# Side-chain changes in a minibinder against a DUF2059 protein

The target is a DUF2059 domain-containing protein from Methylobacteriaceae.

Target sequence: MKTTKAVLCLAAVLALPLAARADDNADKLAVATKLTEKTVLKNLDTGFGGALEKTVSTMPEGKAEKVRKEAKAEFDKQRKELLDGLSKQYADKFSLDELKELDKIYDDKTYQKFQAVNADPKSEVNLLSQAVVTRLLNMLTLAAASDQTGGAPGGLPGGMPTPAPTPTK

Starting binder sequence: DDEDDEEEELEELLQILEAFFIAFLEFFLKNINSFGFDPGEAIIIITFMIRFFLRLVRKARRAERRRRKRRR

Co-folded model of the target and the binder:
């Protein structure tokens, strides 16, 4: 009788942390998923959608529909893999409070203003970034032309130069 | 004639995929500016785009090889 009571109390104690841990992980995964969808995947979806519609806009209707279906099927498959992978990594690497703080930061009015200033095509901030973007596009176009002329490029496209380390004090 | 038509179809499909990749990269780079240039996000999306389009290219080449085998 005493041993049975102790076992039941121990099981209840162990079950309580396990249940709390399971709920915390589910909450973390939900917040991480929302965070990933509204940041990384929102940008990915916008780029995919815009590029797909621009590409098919010059095609006969039957061909355009086939291309949309095939491209979207592959995109949705890989998008789900990316969402699940990133959400799990963020849920593993951050606490629930940290994930909620990141979500709050992305909704913060000052951060939204910062993003709007950066996104404004007329702002000097955006114009400074466009020089880098233009260089990258030119390098990718040149690499694609070299590949068509008979070279198979190995590995990733030429990476951005690593910035020189800032001297420490 | 049939081989010439098949090579033209593959070349056209590869040109479409190239145009799609450039359009995707252009839209993505514009959105990077919108998010304040996060290097981590940029690396994730660029890596995804490269893998996605390479997979589409491989699918296109496999489909062309299967068509050639069936007709030969």
């Amino acid at each position: 009788m005493k041993t049975t009571k102790a076992v039941l109390c121990l099981a209840a104690v162990l079950a309580l942390p396990l249940a709390a841990r399971a709920d915390d992980n589910a909450d973390k995964l939900a917040v991480a998923t929302k965070l990933t969808e509204k940041t990384v995947l929102k940008n990915l979806d916008t780029g995919f959608g815009g590029a797909l519609e621009k590409t098919v806009s010059t095609m006969p209707e039957g061909k355009a529909e086939k291309v949309r279906k095939e491209a979207k099927a592959e995109f949705d498959k890989q998008r789900k893999e990316l969402l699940d992978g990133l959400s799990k990594q963020y849920a593993d690497k951050f606490s629930l409070d940290e994930l909620k703080e990141l979500d709050k930061i992305y909704d913060d009015k000052t951060y939204q203003k910062f993003q709007a200033v950066n996104a404004d095509p007329k702002s000097e901030v955006n114009l400074l970034s466009q020089a880098v973007v233009t260089r990258l596009l030119n390098m990718l176009t040149l690499a694609a032309a070299s590949d068509q002329t008979g070279g198979a490029p190995g590995g990733l496209p030429g990476g951005m130069p690593t910035p020189a380390p800032t001297p420490t004090k | 004639d049939d081989e010439d038509d098949e090579e033209e179809e593959l070349e056209e499909l590869l040109q479409i995929l190239e145009a799609f990749f450039i359009a995707f990269l252009e839209f993505f780079l514009k959105n990077i500016n919108s998010f304040g240039f996060d290097p981590g996000e940029a690396i994730i999306i660029i890596t995804f785009m490269i893998r996605f389009f390479l997979r589409l290219v491989r699918k296109a080449r496999r489909a062309e090889r299967r068509r050639r085998k069936r007709r030969r």

All structures and binding outcomes here are computed predictions, with no experimental measurement behind them.

## The faces of the two binder helices

The first round makes the change E26R, which for this binder is predicted to be binding-neutral. Glu26, on the binder's first helix, forms a salt bridge with target Lys54, whereas arginine finds no lasting partner. The pose shifts and binder Arg55 pairs with target Glu81, which may offset the loss. The starting design remains the template, the best design so far, on which each round builds.

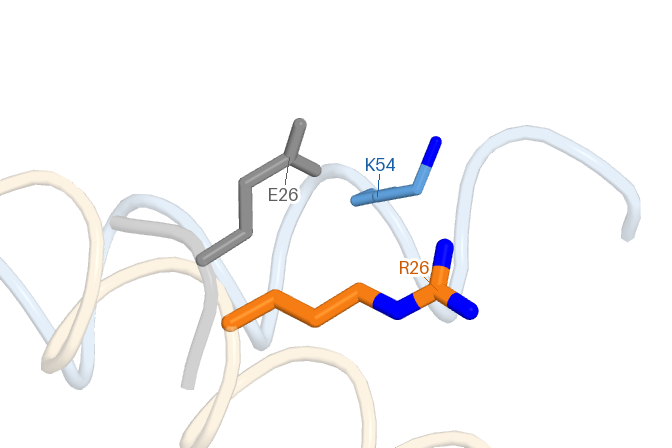
E26R beside target Lys54, with the old side chain in gray, the new one in orange and target residues in blue. Throughout, dashed lines are the polar contacts of just the one model drawn; only those that persist from model to model count as bonds in the text.

In the F52Q variant of round 2, predicted recognition of the target is far poorer than in the template. Phe52, on the second helix, lies against target Phe48, Glu74, Phe75 and Gln78; with glutamine, the binder cannot be placed reliably. A polar amide is probably a poor substitute for a ring among aromatic neighbours.

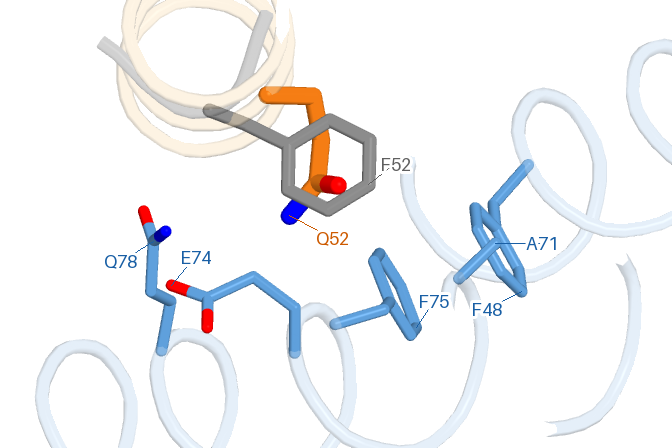
F52Q, laid onto the earlier design's pose, with target Phe48, Glu74, Phe75 and Gln78.

Introducing F20L in round 3 keeps the binder's predicted affinity. Phe20 of the first helix rests on target Phe48, Ala51, Leu52 and Thr55, and leucine retains all but Phe48. Binder Ile45 also gains target Leu44, and binder Arg55 pairs with target Glu81. A smaller hydrophobic residue appears adequate in this setting, but the template keeps Phe20.

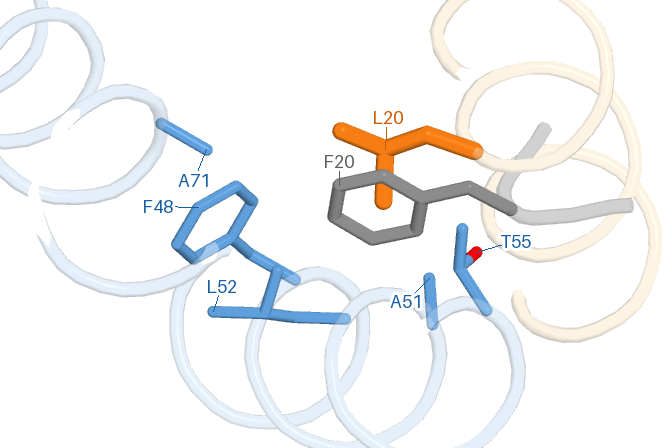
F20L among target Phe48, Ala51, Leu52 and Thr55.

## The connecting loop and the second helix

The binder bearing F35H, in round 4, is expected to engage the target about as tightly as the template does. Loop residue Phe35 leans on target Asn43. In a shifted pose, histidine instead meets target Phe114 and makes a backbone hydrogen bond to target Tyr111. The exchange seems even and is not adopted.

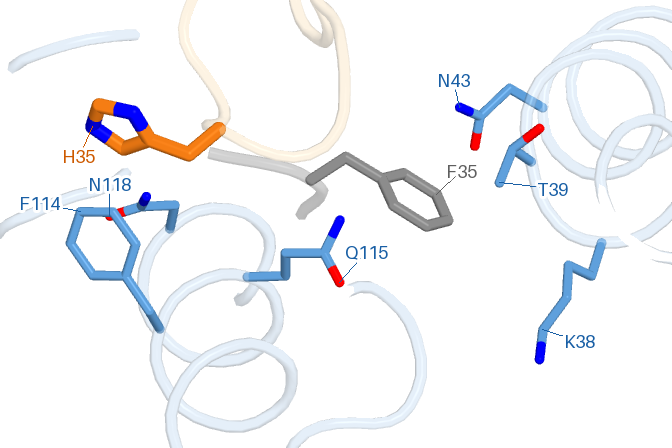
F35H with target Asn43, Phe114 and nearby residues.

Round 5 combines I22Q, F35G and D38P, which together are binding-neutral in the prediction. Gln22 reaches target Leu137, where Ile22 has no stable contact. Gly35 gives up target Asn43 for a backbone hydrogen bond to Tyr111, and Pro38 loses the aspartate's glancing contact with target Tyr106. As the pose moves, binder Leu29 and Arg55 stop packing against target Leu137 and Glu74, respectively. Gains and losses may cancel, and the template stands.

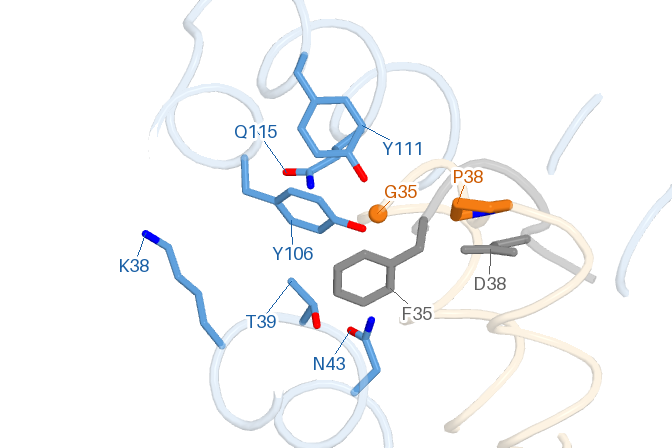
F35G and D38P near target Asn43, Tyr106 and Tyr111.

In round 6, the F48Q variant shows far poorer computed recognition than the template. Binder Phe48, on the second helix, sits among target Leu44, Phe75, Gln78, Arg79 and Leu82, and the glutamine variant has no dependable bound structure. Like position 52, this site seems to need a large nonpolar group, since burying an amide is costly without hydrogen-bond partners.

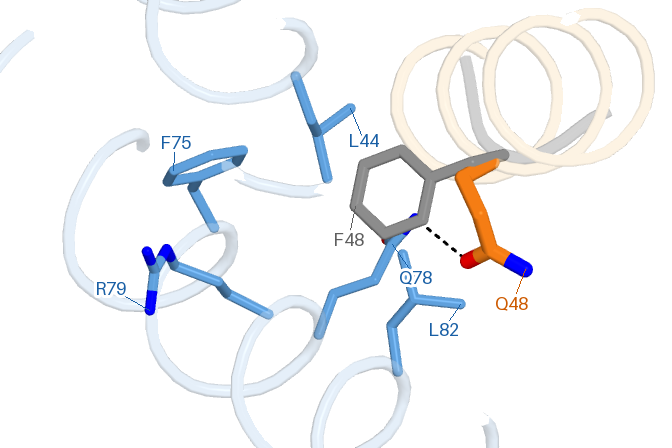
Binder change F48Q with target Leu44, Phe75, Gln78, Arg79 and Leu82.

Introducing F35G alone, in round 7, raises predicted affinity. Glycine only grazes target Asn118, but the pose shifts and binder Phe37 takes over the packing against target Asn43. Glycine permits backbone angles that other residues disfavor, so it may let the loop settle better. The result also suggests that I22Q, D38P or both mask this benefit in round 5. F35G enters the template.

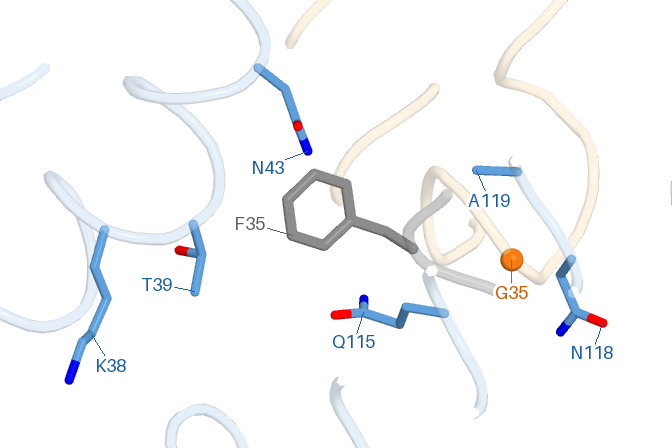
F35G near target Asn43, Gln115, Asn118 and Ala119.

The binder bearing E41L, in round 8, is predicted to engage the target less tightly than the new template. Glu41, early in the second helix, both lies against target Val40 and hydrogen-bonds to its backbone. Leucine keeps only the packing, and the pose moves. The polar bond probably helps to position this end of the helix, and Glu41 stays.

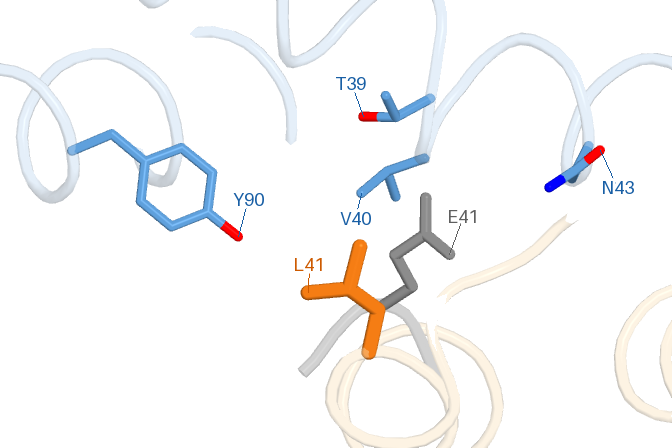
E41L beside target Thr39, Val40, Asn43 and Tyr90.

## The target helix from Asn43 to Thr55

For this binder, N31I in round 9 is predicted to hinder binding. Asn31 has no persistent target partner, whereas isoleucine packs against target Asn43. The contacts do not explain the decline, and the change is dropped.

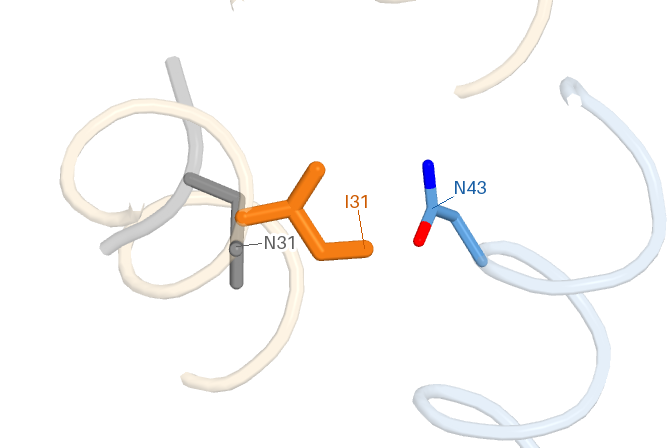
N31I beside target Asn43.

In the variant of round 10, carrying F20W and L29E, modelled recognition is poorer than in the template. Trp20 keeps the phenylalanine's partners and adds target Ala71, while position 29 moves from target Leu137 to Val133. The pose shifts, binder Phe24 leaves target Leu44 and Phe48, and binder Arg55 no longer packs against target Glu74. The larger ring may displace the helix, or the glutamate's charge may suit a nonpolar patch badly. The round cannot separate these causes, and neither change is kept.

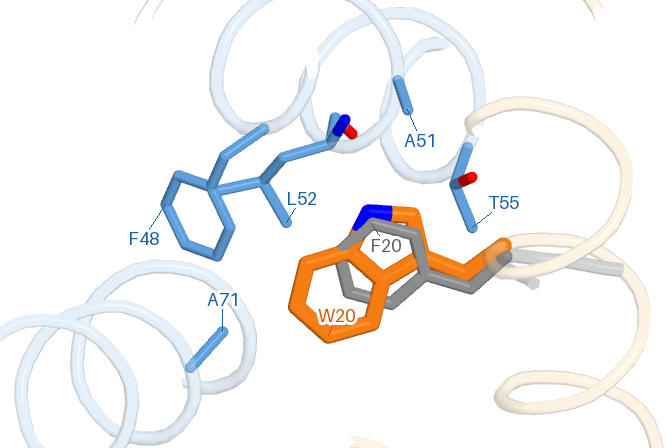
F20W, with the old binder laid onto the new pose, among target Phe48, Ala51, Leu52, Thr55 and Ala71.

Introducing F27W and R51N in round 11 raises the binder's computed affinity. Trp27 covers target Asn43, Thr46 and Gly47, as Phe27 does; because glycine has no side chain, this surface plausibly accommodates a broad ring. Arg51 brushes target Gln78 and Glu81, and Asn51 only Gln78. In the shifted pose, binder Ser34 hydrogen-bonds to the backbone of target Asn118 and binder Ile45 meets target Asn43. Binder Phe24 and Arg55 lose the same packing as in round 10, so those losses alone do not decide an outcome. Both changes are carried forward, with the credit unassigned.

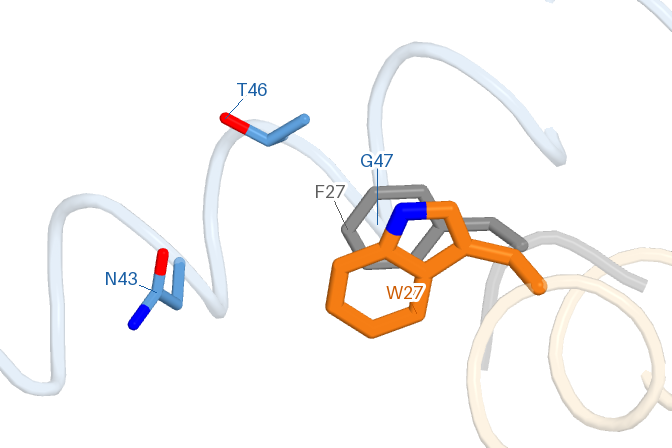
F27W over target Asn43, Thr46 and Gly47.

The binder bearing A23N, F24M and K59L, in round 12, is expected to engage the target more tightly than the template does. Asn23 keeps alanine's contacts with target Ala51 and Lys54 and adds a hydrogen bond to Thr55. Phe24 by now rests only on target Gly47, whereas methionine also reaches target Phe48 and Ala51, perhaps because it bends where a ring cannot. Leu59 replaces a salt bridge to target Glu74 with packing.

Elsewhere, binder Leu25 gains target Leu140, and binder Arg55 settles back against target Glu74, though near the like charge of Lys77. Binder Trp27, Gly35 and Ile45 lose contacts with target Thr46, Asn118 and Asn43, respectively. No single change can be credited, and all three join the template.

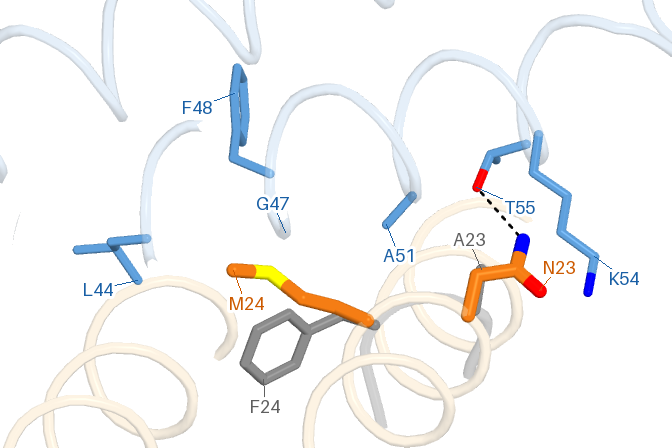
A23N and F24M with target Gly47, Phe48, Ala51, Lys54 and Thr55.

## The aromatic centre and its rim

Round 13 pairs A19R with F52L, which together are predicted to hinder binding. Position 19 only skims target Thr55 with either side chain. Leu52 retains target Phe48, Glu74 and Phe75 but loses Gln78, and binder Met24 parts from target Gly47 and Phe48. The smaller residue at 52 is the likelier cause, although it is not tested alone. The template is unchanged.

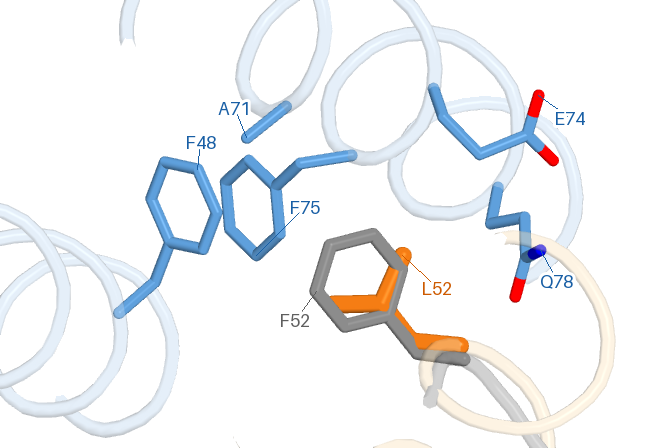
F52L among target Phe48, Glu74, Phe75 and Gln78.

With F20L, I44V and F48L in round 14, predicted recognition is far poorer than in the template. Leu20 holds target Ala51 and Leu52 but not Phe48 or Thr55. Val44 keeps target Val40 and trades Leu82 and Leu86 for Leu41, while Leu48 loses target Leu44 and Arg79. Binder Ile16 gains target Val67, but binder Met24 and Ile45 lose packing, and Glu41 loses its bond to the target backbone. Shrinking three hydrophobic side chains at once probably leaves the interface underfilled.

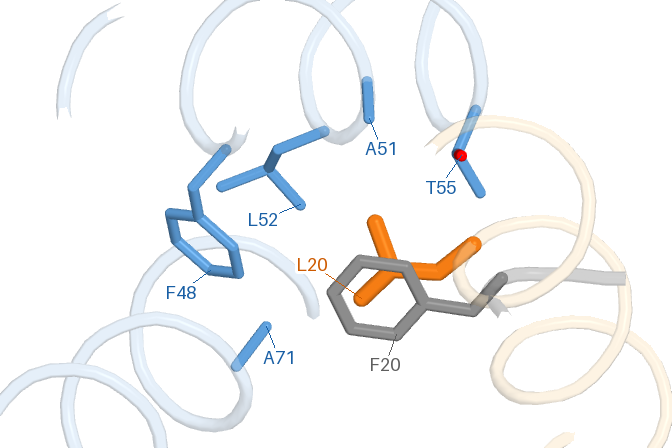
F20L with target Phe48, Ala51, Leu52, Thr55 and Ala71.

Introducing A19I, K30E and G36A in round 15 leaves modelled affinity about where it is. Ile19, like alanine, scarcely reaches target Thr55. Lys30 grazes target Val133, and Glu30 grazes both Val133 and Asn126. Ala36 exchanges glycine's backbone hydrogen bond to target Gln115 for faint contacts with Gln115, Asn118 and Ala119, and binder Leu25 loses target Leu140. These peripheral positions appear tolerant as a group, but none of the changes is retained.

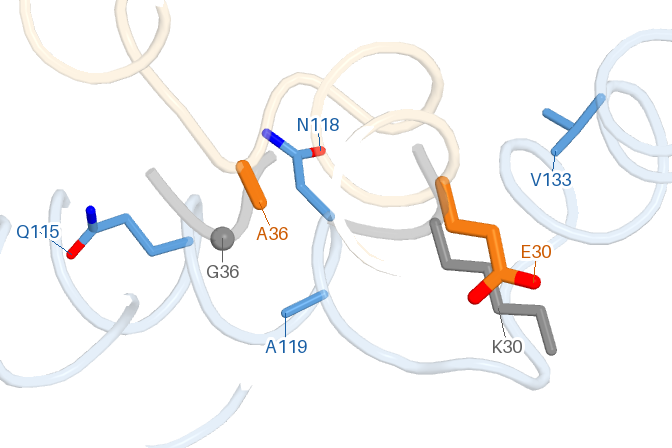
G36A and K30E near target Gln115, Asn118, Ala119 and Val133.

The binder bearing F20L and K30E, in round 16, is predicted to hold the target less tightly than the template does. Leu20 again loses target Phe48, and Glu30 loses the lysine's light touch on target Val133. The pose shifts, drawing binder Leu25, Glu26 and Leu29 away from target Leu140, Leu137 and Leu136, respectively. Each change appears earlier in a neutral round, so either the pairing matters or this template depends more on the Phe20 ring than the starting design does.

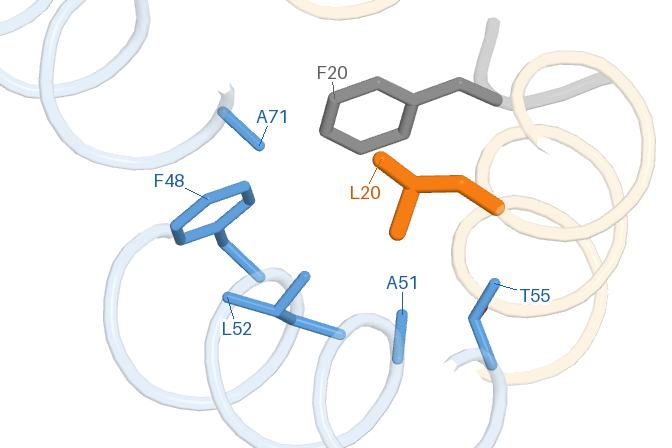
F20L facing target Phe48, Ala51, Leu52 and Thr55.

For this binder, the round 17 combination of W27L, S34K and F48Y is predicted to hinder binding severely. In the template, Trp27 covers target Asn43 and Gly47, Ser34 shares a backbone-to-backbone hydrogen bond with target Ala119, and binder Phe48 fills the site around target Leu44, Phe75 and Leu82. The variant yields no trustworthy pose from which to read new contacts. A buried tyrosine hydroxyl could be unfavorable, in keeping with F48Q, but the other changes may contribute.

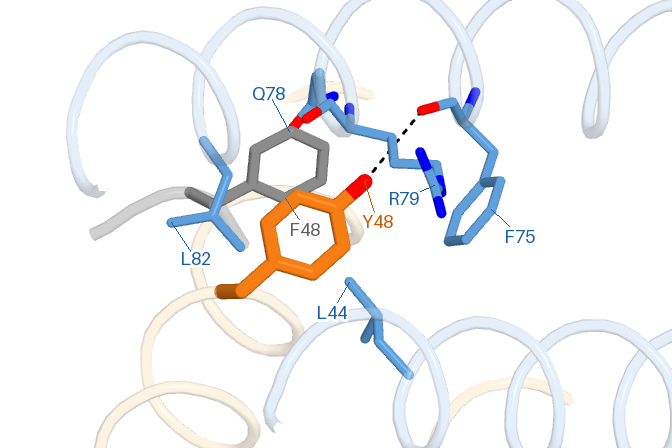
Binder change F48Y among target Leu44, Phe75, Gln78, Arg79 and Leu82.

In round 18, the variant with L29F and F52I has far poorer computed recognition than the template. Phe29 meets target Val133 and Leu136, just as leucine does. Ile52 keeps target Glu74, Phe75 and Gln78 but loses target Phe48, and binder Met24 again leaves target Gly47 and Phe48. The resemblance to round 13 suggests that the Phe52 ring supports packing across both helices, although a cost from L29F cannot be excluded.

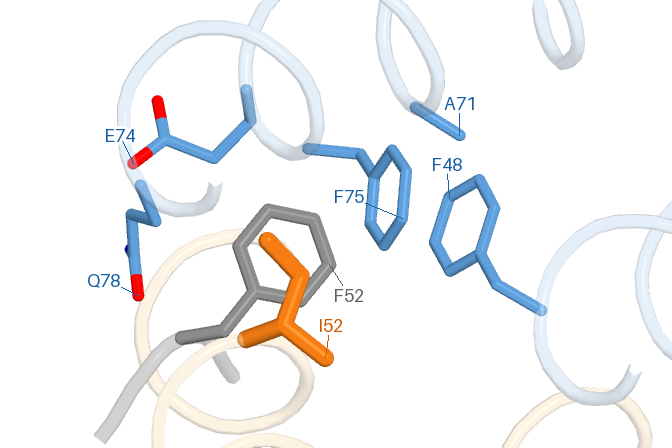
F52I with target Phe48, Glu74, Phe75 and Gln78.

## The interface as a whole

The best design is the template from round 12, which carries A23N, F24M, F27W, F35G, R51N and K59L. It is predicted to bind far better than the starting design, and its interface is modelled with confidence.

Final binder sequence: DDEDDEEEELEELLQILEAFFINMLEWFLKNINSGGFDPGEAIIIITFMINFFLRLVRLARRAERRRRKRRR

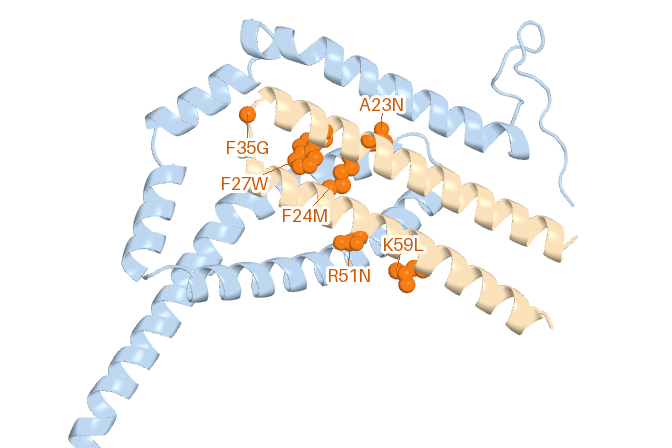
The final complex, with the target in pale blue, the binder in pale orange and side chains that differ from the start as orange spheres.

The predictions favor phenylalanine at binder positions 48 and 52, set against the hydrophobic surface formed by target Leu44, Phe48, Phe75 and Leu82. Phenylalanine is also the safest choice at 20, where leucine is tolerated only as a single change to the starting design. Around this centre, they favor glycine at 35 and a glutamate at 41 that can hydrogen-bond to the target backbone. Along the target helix from Asn43 to Thr55, they favor a hydrogen-bonding Asn23, a flexible Met24 and a broad Trp27, although these are supported only in combinations.

The clearest things to avoid are polar replacements such as glutamine at 48 or 52, and isoleucine at 31 or leucine at 41. Every combination that puts an aliphatic residue at 48 or 52 also lowers predicted affinity, so the predictions favor keeping both rings while the surrounding positions are varied.